Side-chain substitutions in a minibinder against tRNA-(Ms[2]io[6]A)-hydroxylase

The target was tRNA-(Ms[2]io[6]A)-hydroxylase from Bacteroidota, or possibly one domain of it, with the sequence: MLGLQLPSDPRWAHAASMRMDAILTDHCWCEQKAASTAISLMIGYPELDDLVKAMSALAREEMSHFEMVHAHLMKRGLKLGNDNKDEYVARIKTFFPPGGHRMTRLVHRLLIAALIEARSCERFRLLSSVLEDEELSTFYSRLMVSEANHYTMFLQFARQYGDLKQVNALWQELLAFEAKVLLEFNRPQFIHG

The starting design was a three-helix minibinder of 63 residues: ESEIEALGRATKDMTEEQLEEMHRQFQAWRKANGRPDLFAYIQSPEFKVLHAKFVAENARRRR

Predicted structure:
């Protein structure tokens, strides 16, 4: 179950598998956005030594994933292509109002990051299961491990920096909200469509 | 413990070489077993044997 309340429509995976050129472009930019998030977190909270160490390592890992996805594009004779807004992420971010105490905002950002990792892991699971291209199927299976480790790390930091009971309650509310957001999307050219 | 937590815990200390080996064994295993997913594999006896090997390798590296 990956902790998510609503599984993706399996029709997304089938449709996405027929649009891998678009999926690879979107995926490549998702990796860049993940690296940018890691960099932003360490910039915003330089006093948190463990977070800074983890986010600098994460940024390097996400850029290595970017390079791998880009290599798959080049093998197919394709250019990187243009970035598109991740509308799913934009909608998820609306769950938390702007403002508030600095450390509370960090907890909110970590919970959102954990959620994105969980959904990405679930989408990569689906791609790995439906793709006939064994190399790509294997590639997405490898990325599931990375997403699972990132998920665990983000949730662990959220629980470390926030009040454990409040964080666990917020996490359940965020999962319920995410299920509602997921129903708004049916765009198989995007990892989070 | 959720599936994603189990996957994270089982793999967090693996080296790149160990992850590559695990993935090779997973792909062969899933073909032989009706194509179950990675979450099923990490619960399998085959994975438990491989994981114990990796734990022993990592312990030797810390020395």
């Amino acid at each position: 179950m990956l902790g998510l309340q609503l599984p993706s429509d399996p029709r997304w995976a089938h449709a996405a598998s027929m649009r891998m050129d678009a999926i690879l472009t979107d995926h490549c930019w998702c990796e860049q956005k993940a690296a940018s998030t890691a960099i932003s977190l360490m910039i915003g909270y330089p006093e948190l030594d463990d977070l800074v160490k983890a986010m600098s390592a994460l940024a390097r890992e996400e850029m290595s994933h970017f390079e791998m996805v880009h290599a798959h594009l080049m093998k197919r004779g394709l250019k990187l292509g243009n970035d598109n807004k991740d509308e799913y992420v934009a909608r998820i971010k609306t769950f938390f109002p702007p403002g508030g105490h600095r450390m509370t905002r960090l907890v909110h950002r970590l919970l959102i990051a954990a959620l994105i990792e969980a959904r990405s892991c679930e989408r990569f699971r689906l791609l790995s299961s439906v793709l006939e291209d064994e190399e790509l199927s294997t590639f997405y299976s490898r990325l599931m491990v990375s997403e699972a480790n990132h998920y665990t790390m983000f949730l662990q930091f959220a629980r470390q920096y926030g009040d454990l009971k409040q964080v666990n309650a917020l996490w359940q509310e965020l999962l319920a909200f995410e299920a509602k957001v997921l129903l708004e999307f049916n765009r198989p050219q995007f990892i989070h469509g | 413990e959720s599936e994603i937590e189990a996957l994270g815990r089982a793999t967090k200390d693996m080296t790149e070489e160990q992850l590559e080996e695990m993935h090779r064994q997973f792909q062969a295993w899933r073909k032989a077993n009706g194509r179950p997913d990675l979450f099923a594999y990490i619960q399998s006896p085959e994975f438990k044997v491989l994981h114990a090997k990796f734990v022993a390798e990592n312990a030797r590296r810390r020395r």

The site was mostly helical. Target residues Met144, Val145 and Ala148 formed a nonpolar patch, with Arg125, Glu134, Thr138, Arg142 and Asn149 supplying polar groups. The binder's first helix laid Ile4, Leu7 and Thr11 along the patch, its second met target Arg142, and its third placed Leu38 and Phe39 against target Met144. All structures and effects on binding described here were computed, not measured. Each step was compared with the baseline, the best design up to that point.

The first step, L7I in helix 1, was predicted to impair binding severely. Leu7 had rested on target Met144, Val145 and Ala148, whereas the isoleucine variant could not be placed reliably. The two residues are equal in size, so the difficulty probably lay in shape, with isoleucine branching closer to the backbone.

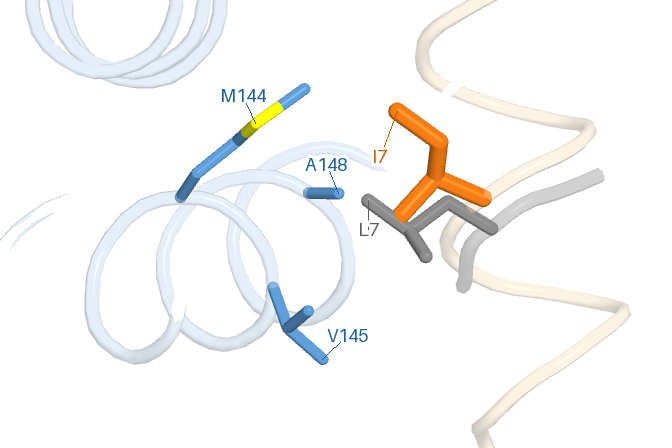
L7I is shown beside target Met144, Val145 and Ala148, with the old side chain gray, the new one orange and the target residues blue. Here and below, any dashes link polar atoms that lie close in one sampled model; the discussion ignores those that don't recur across predictions.

G8A, one residue along, was expected to help greatly. Gly8 had only grazed target Ala148, Asn149 and Thr152, and alanine packed against all three. Its methyl group plausibly filled a small gap while also steadying the helix. This design became the baseline.

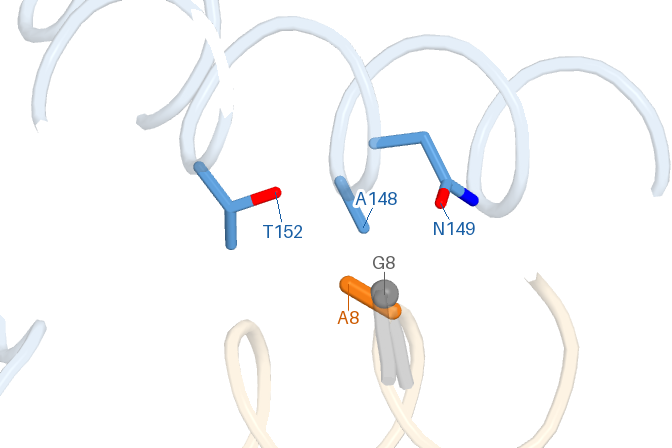
G8A is shown with target Ala148, Asn149 and Thr152.

Together, L7M, E20W and D37W were predicted to impair binding strongly. Met7 retained only target Val145. Both tryptophans found broad contacts, but Trp37 gave up the loop's salt bridge to target Arg125. The binder shifted, and Ile4 and Ala8 lost part of their packing, which suggested that added surface could not make up for unseating helix 1.

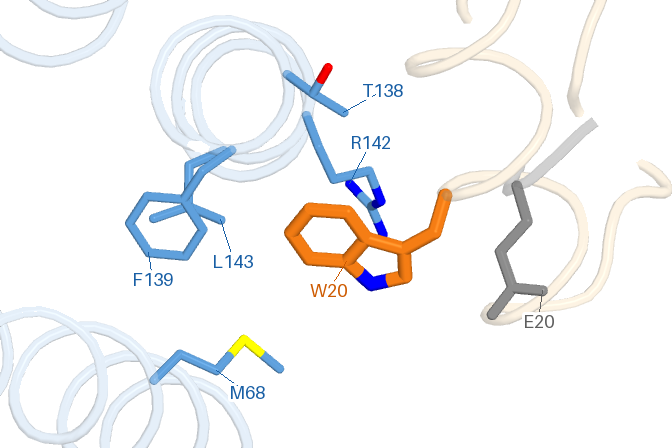
E20W is shown with target Met68, Thr138, Phe139, Arg142 and Leu143.

The substitution L38A in helix 3 was expected to hurt. Leu38 had leaned on target Met144, while Ala38 instead made a backbone hydrogen bond to target Ser141. Helix 2 gained some contacts and lost others, apparently without compensating for the missing hydrophobic packing.

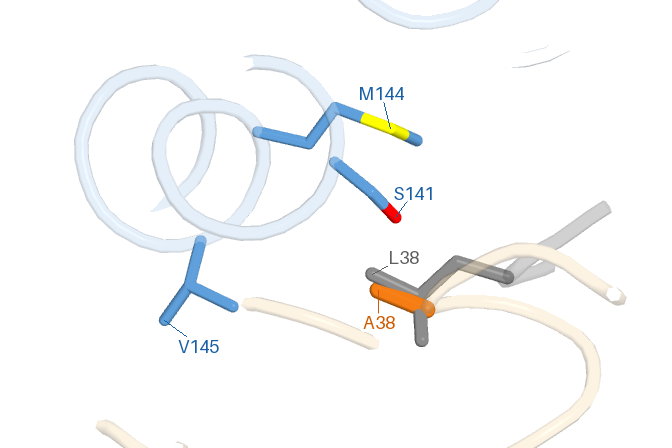
L38A appears alongside target Ser141, Met144 and Val145.

Predicted binding was essentially unchanged by K12R, in the loop after helix 1. Both long, positive side chains merely brushed target Asn149, and the baseline kept its lysine.

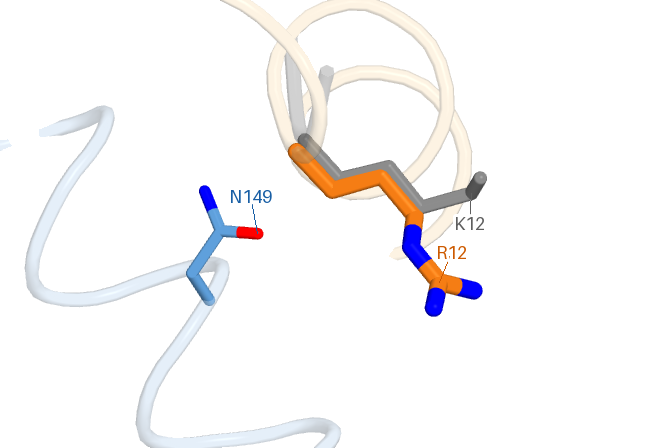
K12R is shown near target Asn149.

With L7V, the predicted impairment was large. Valine still met target Val145 and Ala148 but no longer reached Met144. Taken with the isoleucine result, this implied that the position depended on leucine's particular reach and shape.

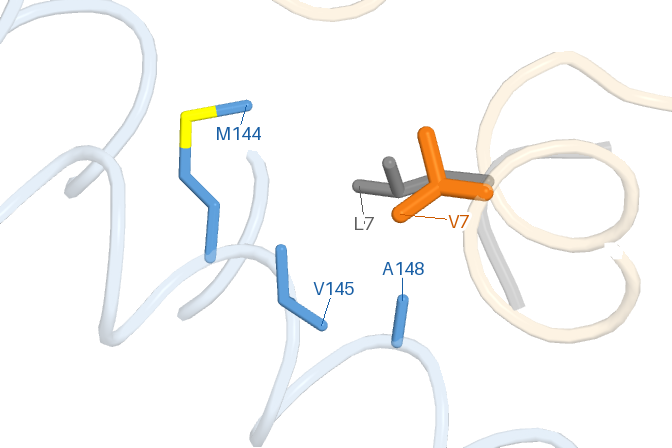
L7V is shown with target Met144, Val145 and Ala148.

The next step combined I4K, E5A and F39E and was expected to hurt badly. No dependable binding geometry emerged. Ile4 had nestled among target Leu2, Ala118, Cys121, Ala148 and Tyr151, and Phe39 had lain against target Arg125 and Met144. Charge in these hydrophobic positions was a likely cause, although the individual effects could not be separated.

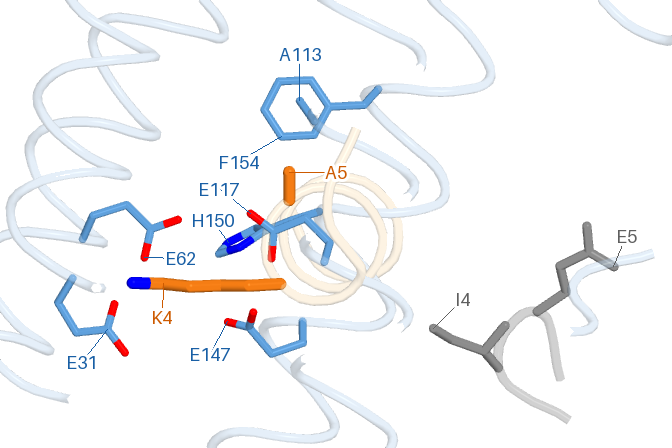
I4K and E5A are shown with the variant laid onto the earlier pose, near target residues including Glu117, Glu147, His150 and Phe154.

E5D, Q27R and R35M were jointly predicted to impair binding. Position 5 stayed at the margin of the interface. Arg27 lost the glutamine's hydrogen bond to target Thr138 and formed a salt bridge with target Glu134, while Met35 surrendered the loop's bridge to that same residue. In effect, a charge pair was relocated at the cost of a hydrogen bond.

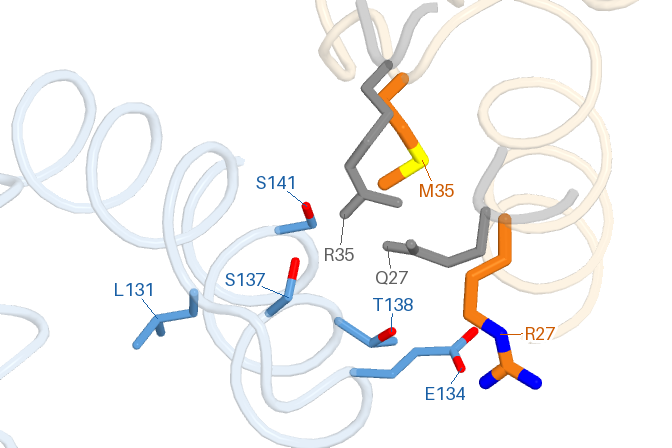
Q27R and R35M are shown with target Leu131, Glu134, Ser137, Thr138 and Ser141.

A variant carrying E5Y, A8E and F39M was expected to hurt binding greatly, and its position on the target was left uncertain. Glutamate may have been too large and polar for the space that Ala8 occupied beside target Ala148, though losing the Phe39 ring or enlarging position 5 could also have contributed.

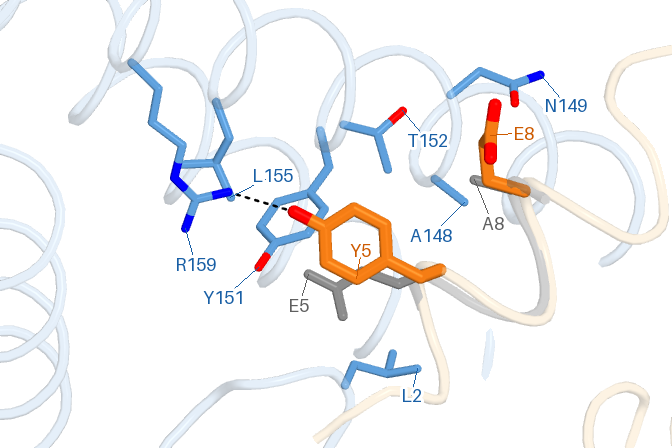
A8E and E5Y appear with target residues including Ala148, Asn149, Tyr151 and Thr152.

In helix 2, E20Y was predicted to impair binding. Glu20 had scarcely reached target Arg142, whereas tyrosine packed against it and formed a hydrogen bond. The contacts therefore did not explain the result, though removing a negative charge near the arginine may have mattered.

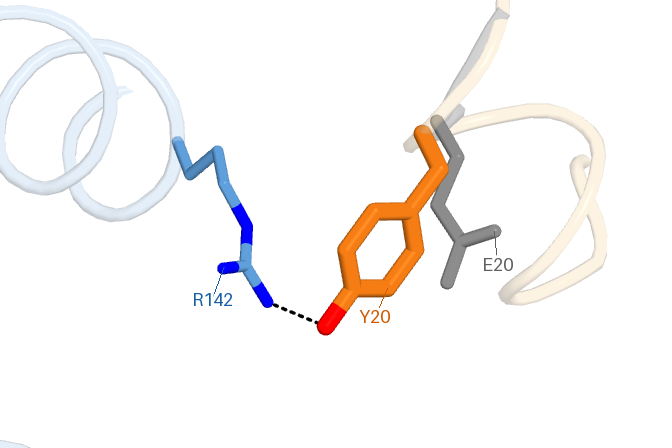
E20Y is shown beside target Arg142.

Severe impairment was predicted for E5T, F26I and F39L together, and the model settled on no trustworthy arrangement. Of the original residues, only Phe39 had been closely engaged, with target Arg125 and Met144. Leucine may have replaced its flat ring poorly, but the threonine and isoleucine could also have weakened their helices.

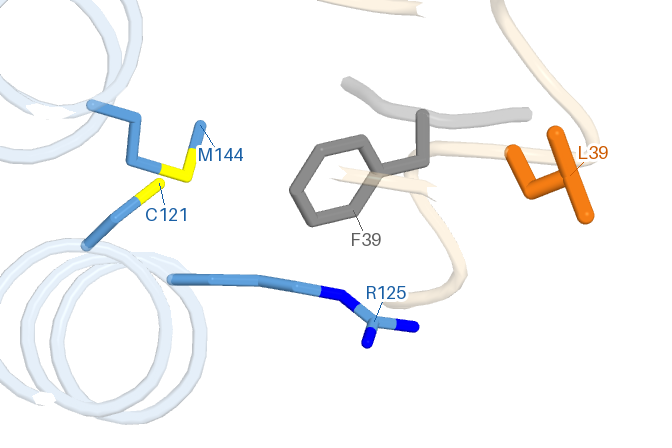
F39L is shown with target Cys121, Arg125 and Met144.

L19K, in helix 2, was predicted to improve binding. Leu19 had only skimmed target Val145, and lysine made no lasting contact, so the interface offered no direct explanation. A charged residue may simply have suited a partly exposed position. Lys19 joined Ala8 in the baseline.

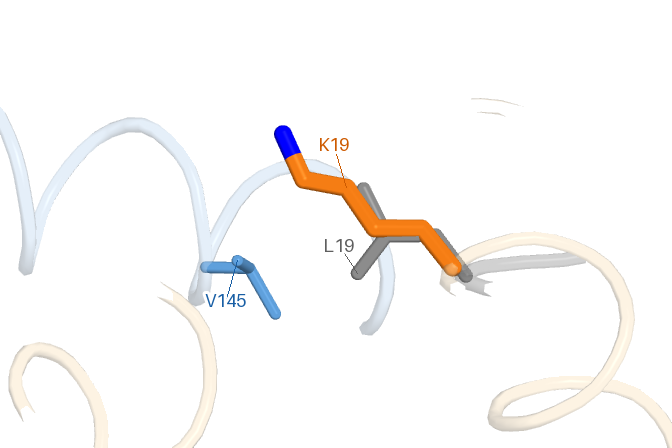
L19K is shown near target Val145.

One turn further along, M22F was expected to make little difference. Phenylalanine, like methionine, hardly reached target Val145, and a salt bridge to target Glu134 passed from binder Lys31 to Arg30. Met22 was retained.

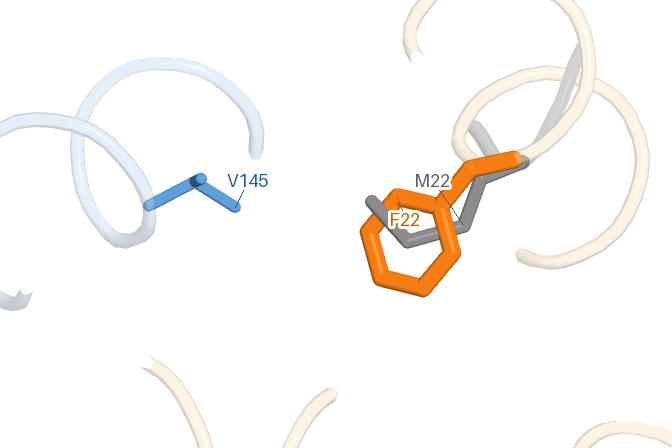
M22F appears with target Val145.

The combination of I4Y, T11Q and R35K was expected to hurt considerably. Tyr4 lost the isoleucine's contacts with target Ala118 and Tyr151, and Gln11 lacked the threonine's hydrogen bond to target Asn149. The binder moved, drawing Leu7 off target Met144 and Ala148. New salt bridges, including one from Lys35 to target Glu132, seemingly could not offset the disturbance to helix 1.

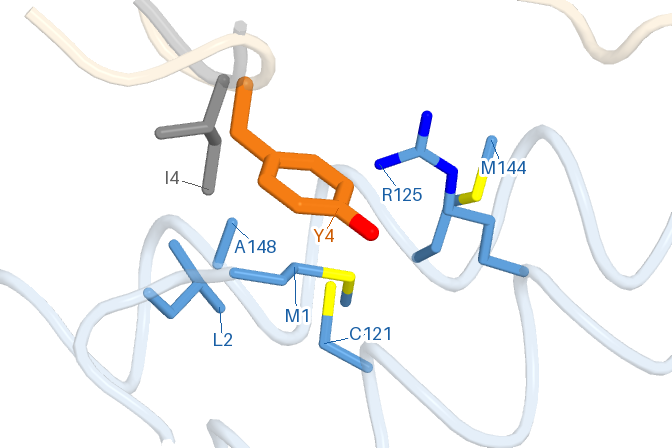
I4Y is shown with the old binder laid onto the new pose, among target Met1, Leu2, Cys121, Arg125, Met144 and Ala148.

On its own, E5Q was predicted to impair binding. Both side chains made only glancing contact near target Tyr151, leaving no clear structural cause. Since their shapes are similar, the negative charge may have been useful.

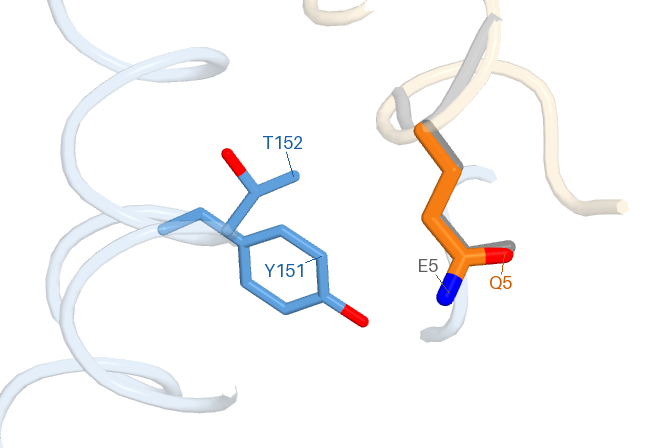
E5Q is shown with target Tyr151 and Thr152.

Introducing L7I, A8L and L38V at once was expected to hurt severely, and yielded no credible bound structure. All three original residues had packed along the target helix running from Met144 to Thr152. L7I alone had done similar damage, so little could be inferred about the other two substitutions.

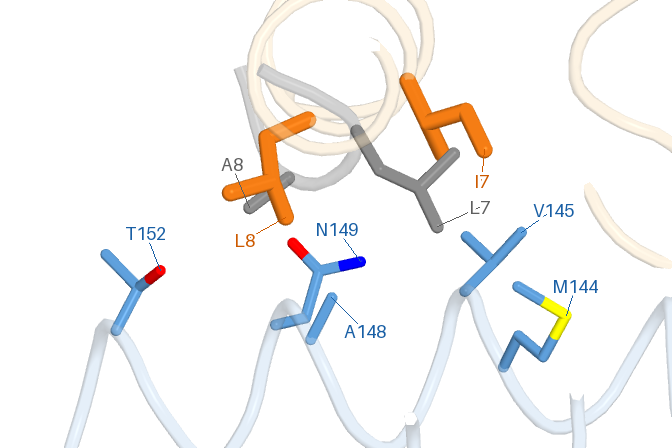
A8L and L7I are shown with target Met144, Val145, Ala148, Asn149 and Thr152.

For A8R, the prediction was a large impairment of binding. Arginine added hydrogen bonds to target Asn149 and Thr152, but binder Ile4 came away from target Ala118 and Tyr151. The long side chain probably kept helix 1 from sitting as it had with alanine.

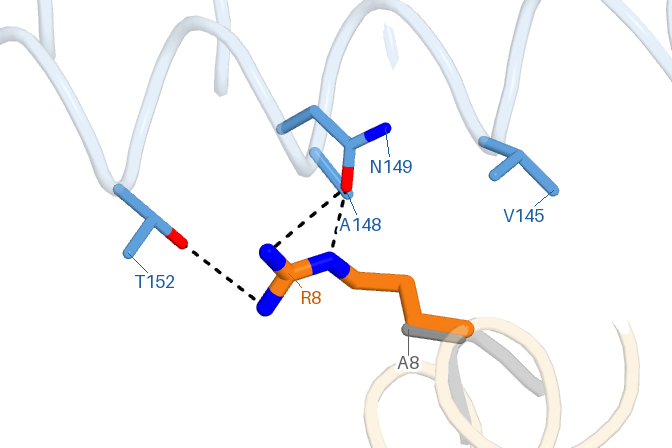
A8R is shown with the old binder laid onto the new pose, beside target Val145, Ala148, Asn149 and Thr152.

E5D, H23M and Q27K were together expected to help. His23 had packed against target Arg142, and the flexible methionine extended that contact to Thr138 and Ser141. Lys27 left target Thr138 to lie against Glu134, while Asp5 remained peripheral and acidic. Binder Glu16 also gained a salt bridge to target Arg142, and binder Phe26 settled against target Ser141. Helix 2 thus appeared better seated, although no single substitution could be credited, and all three were kept.

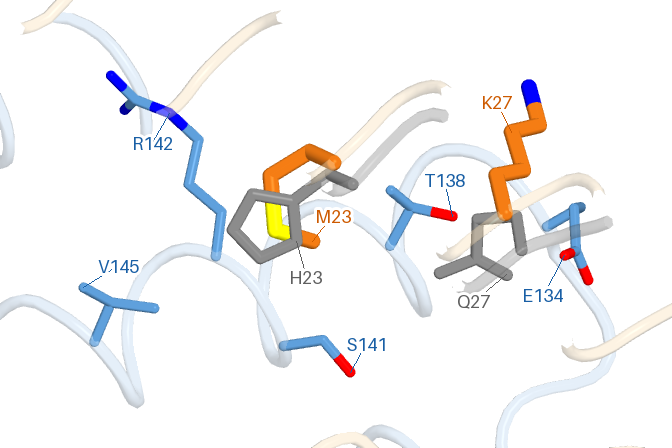
H23M and Q27K are shown with target Glu134, Thr138, Ser141, Arg142 and Val145.

The best design overall carried E5D, G8A, L19K, H23M and Q27K. Its interface was modelled with confidence, and it was predicted to bind far better than the starting design. Its sequence was: ESEIDALARATKDMTEEQKEEMMRQFKAWRKANGRPDLFAYIQSPEFKVLHAKFVAENARRRR

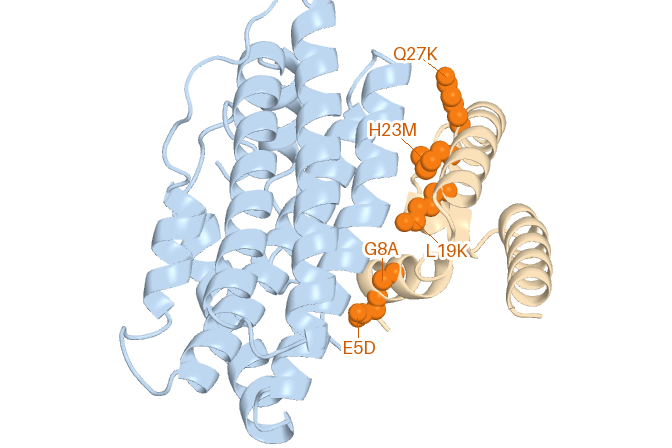
The final complex is shown with the target pale blue, the binder pale orange and the side chains that differ from the start as orange spheres.

The predictions favored a binder whose first helix fitted closely over target Met144, Val145 and Ala148. The clearest requirements were leucine at position 7 and alanine at position 8, supported by leucine at position 38 against target Met144. Hydrophobic Ile4, aromatic Phe39 and hydrogen-bonding Thr11 completed this core, though they were varied only in combination. Around it, the favored design matched the target's charges, setting binder Glu3 and Asp37 against Arg125, Glu16 against Arg142, and Arg30 and Arg35 against Glu134. It also had an acid at position 5, lysine at 19 and a flexible nonpolar residue at 23. The predictions argued against isoleucine or valine at position 7, bulk at 8, tyrosine at 20 and truncation at 38, and less directly against charge at 4 or 39. Extra contacts elsewhere were not favored when the first helix lost its fit.